The target here is a zinc finger CHC2-type domain-containing protein from unclassified Deltaproteobacteria, and the binder is a nanobody. Every structure and every outcome below comes from computation; nothing has been tested at the bench, so each effect is a model's prediction. Residues are counted sequentially along each chain, not by an antibody numbering scheme.

Target: MNRVSDKYLRDLLREVVSLRANNCCEWPGCKNTECDPHHFFTKDNLSIRYSPESCLWLCQSHHTGRISAHSQPKIFEAMIIYYQVRTIEWLQEVIVRKNQIITVAPEIYREEQKEKLLAELKRLGIRGWRP

Starting nanobody: QVQLVESGGGLAQAGGSLRLSCAASGRTDAIEVMAWFRQPPGKEREFVAAGFRSNGKTYYADSVKGRFTISRDNAKNTVYLQMNSLKPEDTAVYYCAAAHTGNYGHEERYRYWGQGTQVTVSS

Here is the predicted structure of the unmutated complex.
């Protein structure tokens, strides 16, 4: 029996977040395609750690650079709402999700997240994904 | 895996009206933004209008504000572009586009595109 690893899920999440953003940095006006997932709330929170909806696809400059989600978080948050990269309704939904309490064993939870992410890949047109 | 099909294009007189439709099919449940872009003859494709699913808000290019209206029928997964007070400058191939997230005016963020429908406005 193979256990679902955190790394496997992070790689799967990366693929889903990239495809949802059409592999284009989500900072307003940016066209960079070399990006990483950025969790809007801390990924230490298990309820959102593997959630594509809780992520944005950001290039290095806008993820961790001088004017970025990490260095200027309040400006970033205001900009993504103002320019309609995300809506207030989206923010409300992510807040609800981050406050969910996960009561199942970690191995069971990871298997559930695997199935959800693979289903999302199918909706995005990808079948048979492998790391 | 979303397919977009435009209809309603054609020939109009200046000052006239046309209504474009874009029907989405397939796995549409995660589509947040549906938009219209256009490519005038010999020019690059440009943003026209967008509508957001979650809050119903709409956005327009300055060149079409007050003349064009985007609307959605979520039950049919269809978006419409009502084009009034048409000008010869509105002549273009009009494309429907859809995205899961993104800045509505940036075509690079749209994952799904229709084949386009021709709109011609004569003087």
């Amino acid at each position: 029996m193979n256990r679902v690893s955190d790394k496997y899920l992070r790689d799967l999440l990366r693929e889903v977040v990239s495809l949802r953003a059409n592999n284009c940095c989500e900072w307003p006006g940016c066209k960079n395609t070399e990006c990483d997932p950025h969790h809007f709330f801390t990924k230490d929170n298990l309820s959102i750690r593997y959630s594509p909806e809780s992520c944005l696809w950001l290039c290095q400059s806008h993820h961790t650079g001088r004017i970025s989600a990490h260095s200027q978080p309040k400006i970033f948050e205001a900009m993504i709402i103002y320019y309609q990269v995300r809506t207030i309704e989206w923010l409300q939904e992510v807040i609800v999700r981050k406050n969910q309490i996960i009561t199942v064993a970690p191995e069971i939870y990871r298997e559930e997240q695997k199935e959800k992410l693979l289903a999302e890949l199918k909706r995005l047109g990808i079948r048979g994904w492998r790391p | 895996q979303v397919q977009l099909v435009e209809s309603g294009g054609g020939l109009a007189q200046a000052g006239g009206s046309l209504r474009l439709s874009c029907a989405a099919s397939g796995r549409t449940d995660a589509i947040e933004v549906m938009a219209w872009f256009r490519q005038p003859p010999g020019k690059e494709r440009e943003f026209v209008a967008a509508g957001f699913r979650s809050n119903g808000k709409t956005y327009y290019a300055d060149s079409v504000k007050g003349r064009f209206t985007i609307s959605r029928d979520n039950a049919k997964n269809t978006v419409y572009l009502q084009m009034n007070s048409l000008k010869p400058e509105d002549t273009a191939v009009y494309y429907c586009a859809a995205a899961h997230t993104g800045n509505y005016g940036h075509e690079e963020r749209y994952r799904y595109w229709g084949q386009g429908t021709q709109v011609t406005v004569s003087s």

The chemical problem is a surface of mixed character. The target offers basic side chains (R20, K31, R86, K122, R123), acidic ones (E26, E89), polar ones (N22, Q84, T87) and a little grease (L19, L124), so a binder has to match charge and polarity almost residue by residue. In the starting design, CDR1 lies near the target's K122 and R123, CDR2 near Q84 and T87, and the long CDR3 covers most of the rest. This design is the first parent.

The first design carries S54K in CDR2 and Y112L at the end of CDR3. It ranks worse, and the parent stays. In the parent, the binder's S54 hydrogen-bonds to the target's T87, while Y112 only grazes L124. The new side chains cannot be placed reliably. A long, charged lysine is probably a poor replacement for a small polar serine facing a threonine, though the two edits are not separated.

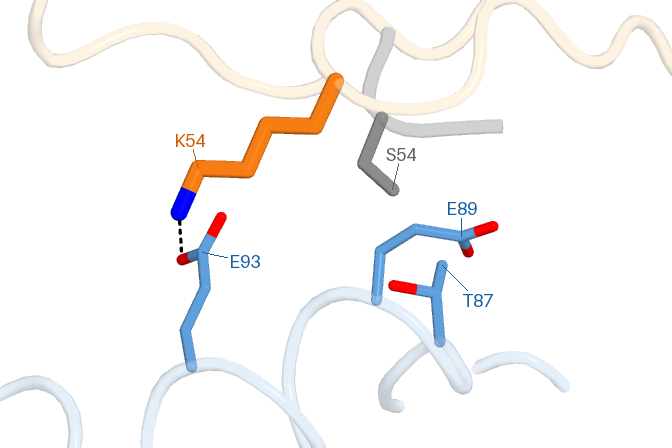
S54K in CDR2, with the old side chain in gray, the new one in orange and the target's T87, E89 and E93 in blue. Each close-up shows one of several predicted models, with close polar atoms joined by dashes; some don't hold up in repeat predictions, and the text doesn't count them.

Next come three CDR3 edits together: H106N, E108K and Y110F. Predicted binding is improved, and this design becomes the parent. H106 rested on the target's G29; N106 instead hydrogen-bonds through its side chain to the backbone of C30, which may help. F110 keeps the backbone hydrogen bond to N22 that Y110 made. K108 also keeps its backbone bond to N22 and its packing on K31, but the salt bridge E108 formed with K31 is gone. The contacts do not explain why that loss is tolerated.

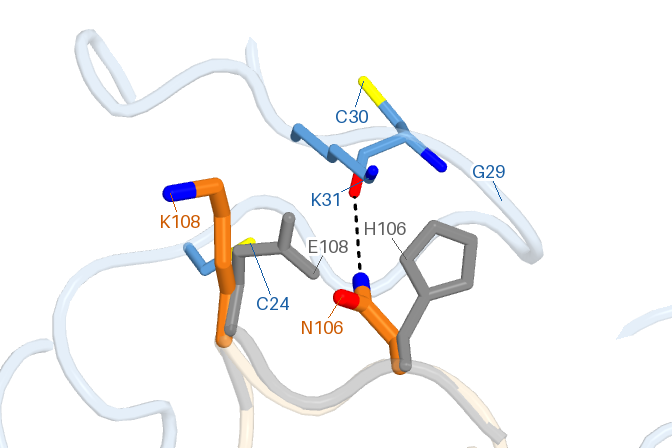
H106N and E108K in CDR3, beside the target's C24, G29, C30 and K31.

The following design combines F52L in CDR2 with R109K and R111K in CDR3. Predicted binding is much weaker, so the parent is kept. There, F52 lies against the target's Q84, R109 packs on C24 and forms a salt bridge with E26, and R111 packs on L19 and N22 while its side chain bonds to the backbone of L124. No trustworthy placement exists for the replacements. Lysine keeps arginine's charge but has fewer groups for hydrogen bonding, which may matter here; F52L could equally be at fault.

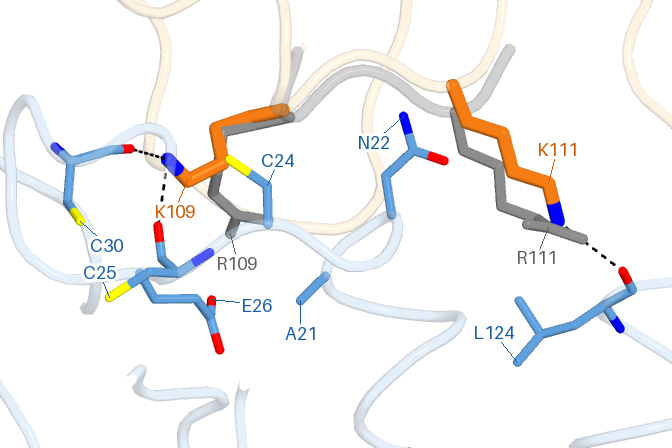
R109K and R111K in CDR3, near the target's A21, N22, C24, C25, E26, C30 and L124.

T101S and F110W, both in CDR3, are tried as a pair. The design ranks worse and is not carried forward. T101 hydrogen-bonds to the target's E26 and packs on R86; F110 contributes its backbone bond to N22. The model does not settle on a position for either new residue. Serine could still hydrogen-bond, so the larger tryptophan may be the harder fit, but the pair leaves this open.

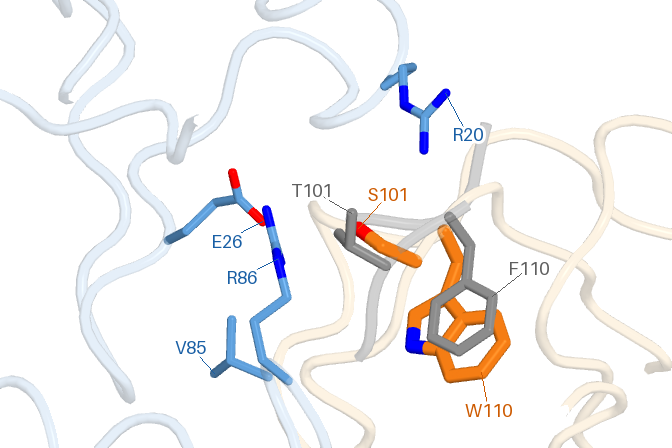
T101S and F110W in CDR3, with the target's R20, E26, V85 and R86.

Now E32V in CDR1 is joined by Y59R in CDR2. This is expected to reduce affinity sharply, and the parent stands. E32 makes only slight contact with the target's T87, whereas Y59 both hydrogen-bonds to Q84 and packs against it. The modelled pose is too uncertain to show what replaces those contacts, or which edit does the harm.

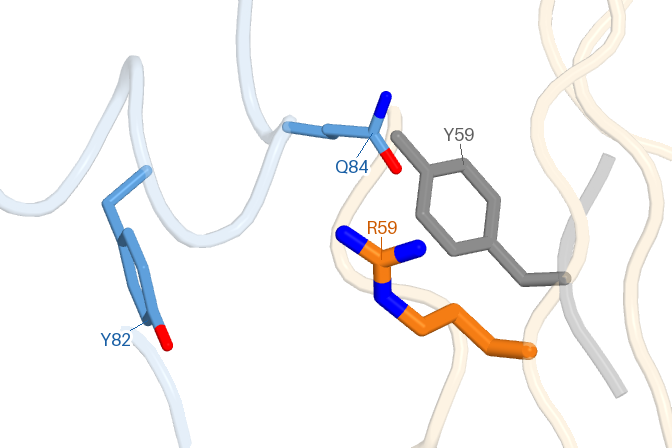
Y59R in CDR2, facing the target's Y82 and Q84.

A30G in CDR1 and T101N in CDR3 come next. The design ranks better and becomes the new parent. A30 had no lasting contact, and G30 just brushes the target's R123. N101 repeats what T101 did, hydrogen-bonding to E26 and packing on R86. With contacts this similar, the gain has no clear structural explanation, and neither edit can claim it alone.

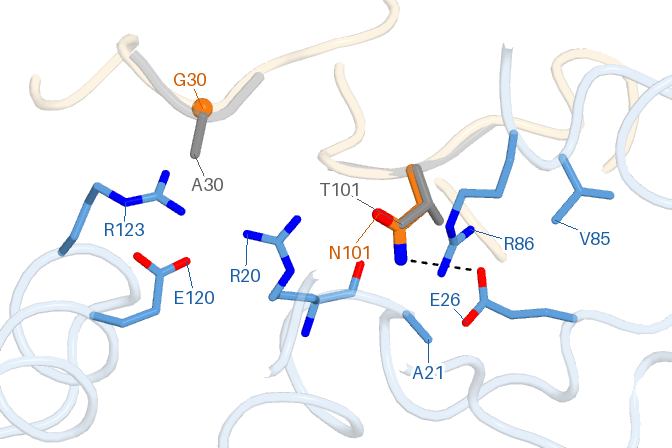
A30G in CDR1 and T101N in CDR3, with the target's R20, A21, E26, V85, R86, E120 and R123.

Two CDR3 edits follow, N101G and N103Y. Predicted binding is far weaker, and the parent remains. G101 loses its contacts with the target's E26 and R86, as expected of a residue with no side chain to offer. N103 had paired backbone to backbone with Q84 and packed on V85; Y103 packs on P28, G29 and Y83 instead. New aromatic contact does not make up for the combined change.

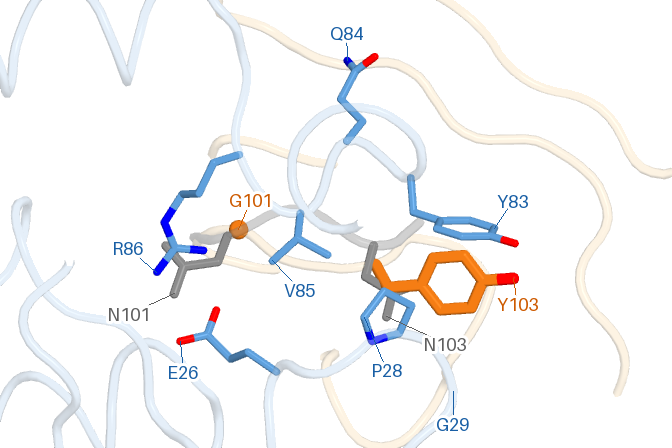
N101G and N103Y in CDR3, around the target's E26, P28, G29, Y83, Q84, V85 and R86.

Y104S and R109K, again in CDR3, form the next design. It ranks far worse, leaving the parent in place. Y104 packs on the target's Q84, and R109 on C24 and E26. Neither substitute has a dependable position. Serine has no aromatic ring to cover Q84, a likely cost, but R109K is present too and has now appeared in two poor combinations.

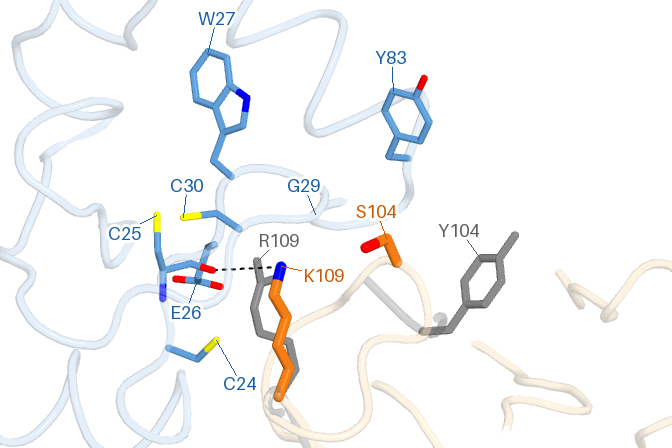
Y104S and R109K in CDR3, near the target's C24, C25, E26, W27, G29, C30 and Y83.

The next design takes S54N in CDR2 with N103E and R109Y in CDR3. Its predicted binding falls steeply, and the parent is retained. The contacts at stake are S54's hydrogen bond to the target's T87, N103's backbone pairing with Q84, and R109's packing on C24 and E26. The new arrangement is unclear. Tyrosine brings no positive charge to set beside acidic E26, which may be part of the loss.

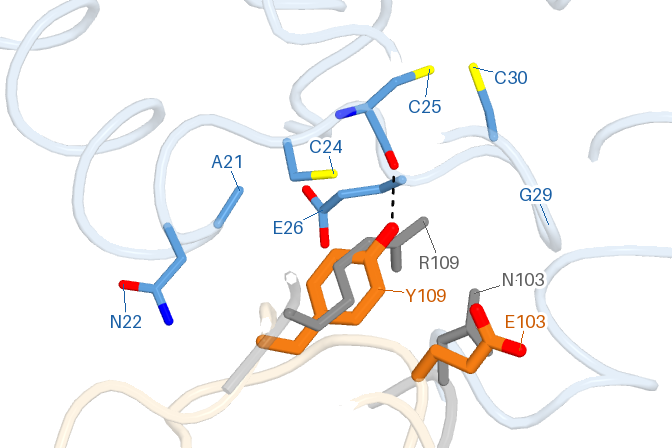
N103E and R109Y in CDR3, with the target's A21, N22, C24, C25, E26, G29 and C30.

D29E in CDR1 is paired with G102D in CDR3. The design ranks much worse; the parent does not change. D29 makes only light contact with the target's R123, while G102 pairs backbone to backbone with V85. The model cannot place the variants well. Giving G102 a charged side chain may disturb that close backbone pairing, since glycine has none.

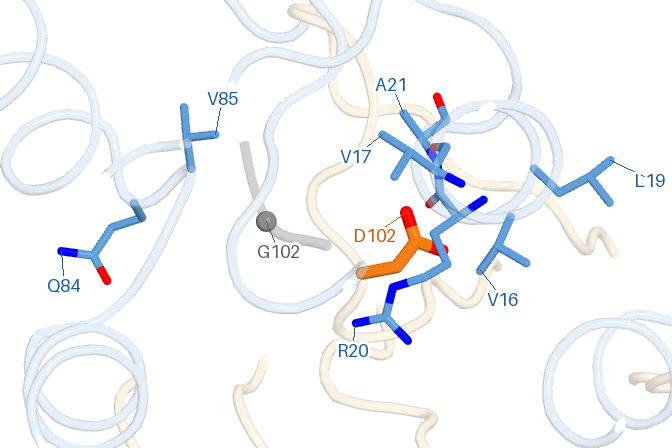
G102D in CDR3, the variant laid onto the earlier design's pose, near the target's V16, V17, L19, R20, A21, Q84 and V85.

D29 changes again, this time as D29Y, alongside F110A in CDR3. Affinity is expected to drop greatly, so the parent holds. D29 sits lightly by the target's R123, and F110 bonds to N22 through its backbone. Neither new contact can be read with confidence. Tyrosine removes a negative charge beside a basic residue, a plausible penalty, but F110A may contribute as well.

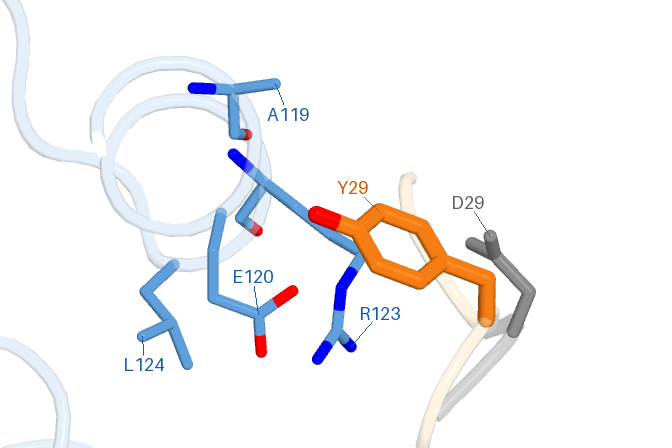
D29Y in CDR1, the variant laid onto the earlier design's pose, with the target's A119, E120, R123 and L124.

R27D in CDR1 is combined with Y59R in CDR2. Predicted binding is far stronger, and this design becomes the parent. R27 had bonded through its side chain to the backbone of K122 and packed on K122 and R123; D27 packs on R123 alone. Placing an acid rather than a base beside these basic residues probably helps. R59 loses the contacts Y59 had with Q84, so that tyrosine is not indispensable in this setting. Elsewhere, N101 now also packs on the target's R20, and Y104 on Y83.

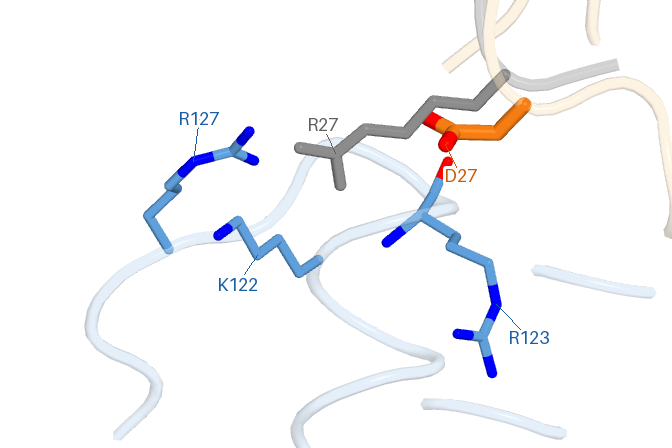
R27D in CDR1, facing the target's K122, R123 and R127.

The next design has D27Y in CDR1, K57M in CDR2 and R111D in CDR3. It ranks far worse, and the parent is unchanged. D27 packs on the target's R123, K57 hardly meets Q84, and R111 packs on L19 and N22 while its side chain bonds to the backbone of L124. The variant's own contacts are unresolved. Aspartate is shorter than arginine and opposite in charge, so it is unlikely to replace R111's reach.

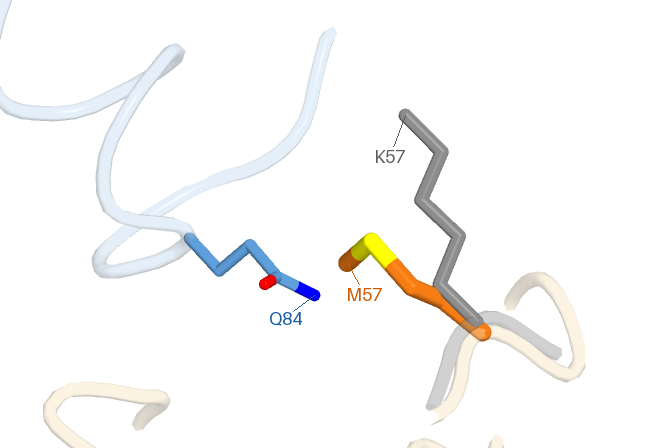
K57M in CDR2, the variant laid onto the earlier design's pose, beside the target's Q84.

D27S in CDR1 joins N103L and Y104F in CDR3. Predicted binding is much reduced, and the parent stays. S27 still packs on the target's R123, but without a negative charge, which may weaken the match. L103 packs on V85 and gives up the backbone pairing with Q84; F104 merely skims Y83 and Q84. R59 gains a hydrogen bond to Q84, and R109 gains bonds to the backbones of C25 and W27 while losing the one to A21. N101 no longer packs on R20, nor K108 on C24.

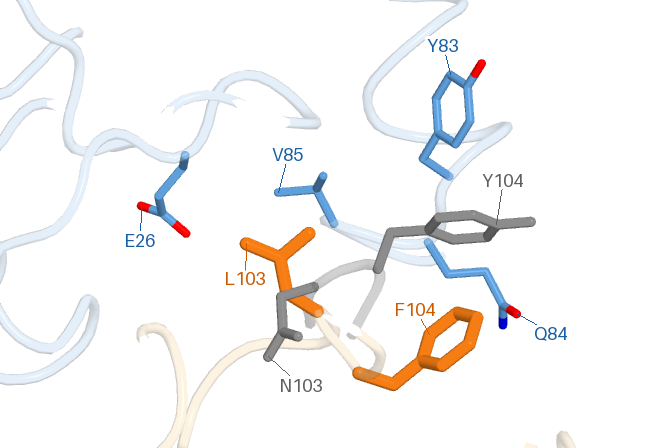
N103L and Y104F in CDR3, with the target's E26, Y83, Q84 and V85.

R59P in CDR2 and N106F in CDR3 are tested together. The design ranks far worse, and the parent remains. Neither R59 nor P59 makes a lasting contact. N106 loses its side-chain bond to the backbone of the target's C30, and F106 finds no steady partner; a nonpolar ring cannot replace that hydrogen bond. Nearby, Y104 moves from Y83 to Q84, N103 picks up V85, and packing by N101 on R20 and by K108 on K31 disappears.

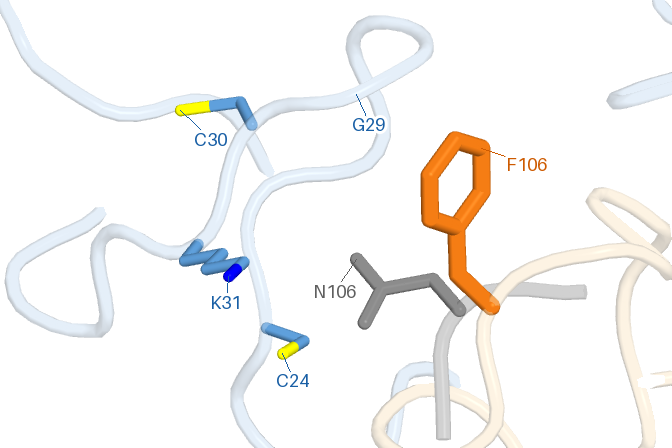
N106F in CDR3, near the target's C24, G29, C30 and K31.

F52Y in CDR2 is made with N106H and R111P in CDR3. Affinity is expected to be greatly reduced, so the parent is kept. It has F52 on the target's Q84, N106 bonded to the backbone of C30, and R111 on L19, N22 and the backbone of L124. The replacements have no settled pose. Proline lacks arginine's charge and hydrogen-bonding groups, a probable loss, although three edits share the result.

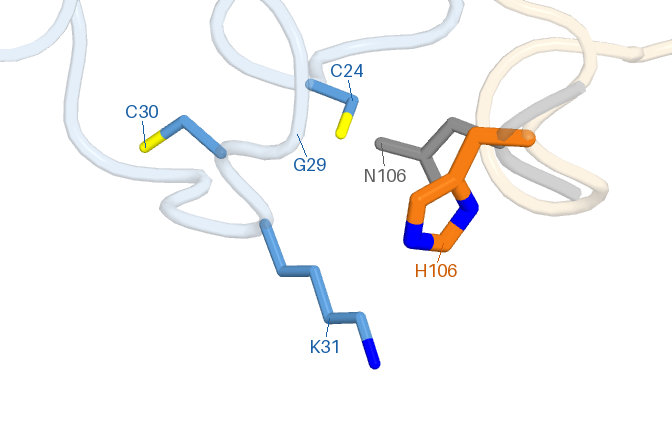
N106H in CDR3, near the target's C24, G29, C30 and K31.

E32H in CDR1, S54Q in CDR2 and N101S in CDR3 make up the next design. Predicted binding is far weaker, and the parent is not replaced. Yet several contacts are gained: H32 bonds through its side chain to the backbone of the target's Q84, Q54 bonds to T87 and packs on E89, and N106 packs on K31. S101 bonds to E26 and R86 but loses N101's bond to R20 and its packing on R20, E26 and R86. The shorter serine may cover less surface; the contacts alone do not account for so large a drop.

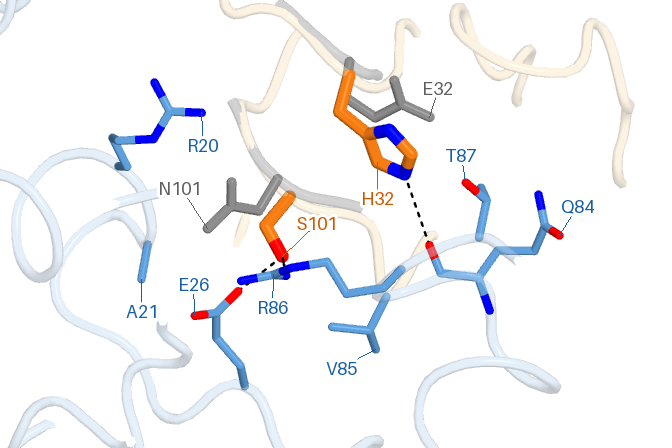
E32H in CDR1 and N101S in CDR3, with the target's R20, A21, E26, Q84, V85, R86 and T87.

The best design overall is therefore the one that introduced R27D and Y59R, on top of H106N, E108K, Y110F, A30G and T101N. It ranks far better than the starting nanobody, and its modelled interface is confident.

Final nanobody: QVQLVESGGGLAQAGGSLRLSCAASGDTDGIEVMAWFRQPPGKEREFVAAGFRSNGKTRYADSVKGRFTISRDNAKNTVYLQMNSLKPEDTAVYYCAAAHNGNYGNEKRFRYWGQGTQVTVSS

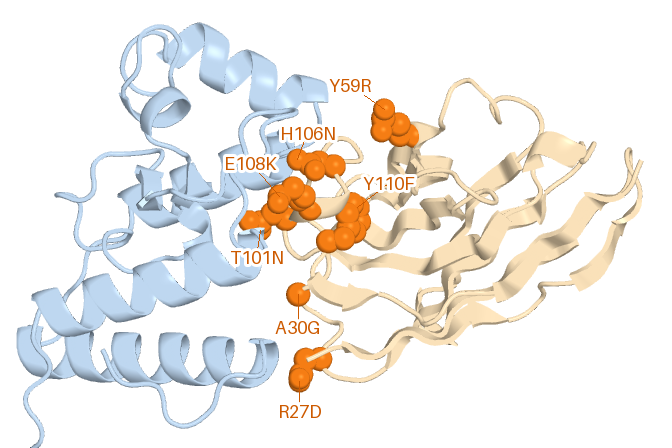
The whole final complex, with the target in pale blue, the binder in pale orange and the side chains that differ from the start as orange spheres.

What the predictions favor is a CDR3 that carries most of the interface. Position 109 appears to want arginine, set against the target's E26 and C24; lysine and tyrosine both appear only in much weaker designs. Position 111 also favors arginine, beside L19, N22 and L124, over lysine, aspartate or proline. Position 101 suits a polar side chain long enough to meet E26, R86 and R20, with asparagine the best seen, and position 106 suits asparagine, which reaches the backbone of C30. Positions 102 and 103 pair through their backbones with V85 and Q84, so glycine and asparagine are safest kept, as are Y104 and F110.

In CDR1, acids at positions 27 and 29 suit the basic ground around R123; at 27, arginine, serine and tyrosine all fare worse than aspartate in the combinations tried. In CDR2, F52 on Q84 and a small serine at 54 near T87 are best left alone, while position 59 is less settled: arginine appears in both a poor design and the best one. What to avoid is a base facing K122 and R123, the loss of arginine near E26, and trusting added contacts by themselves. Most edits came in groups, so these preferences remain tentative position by position.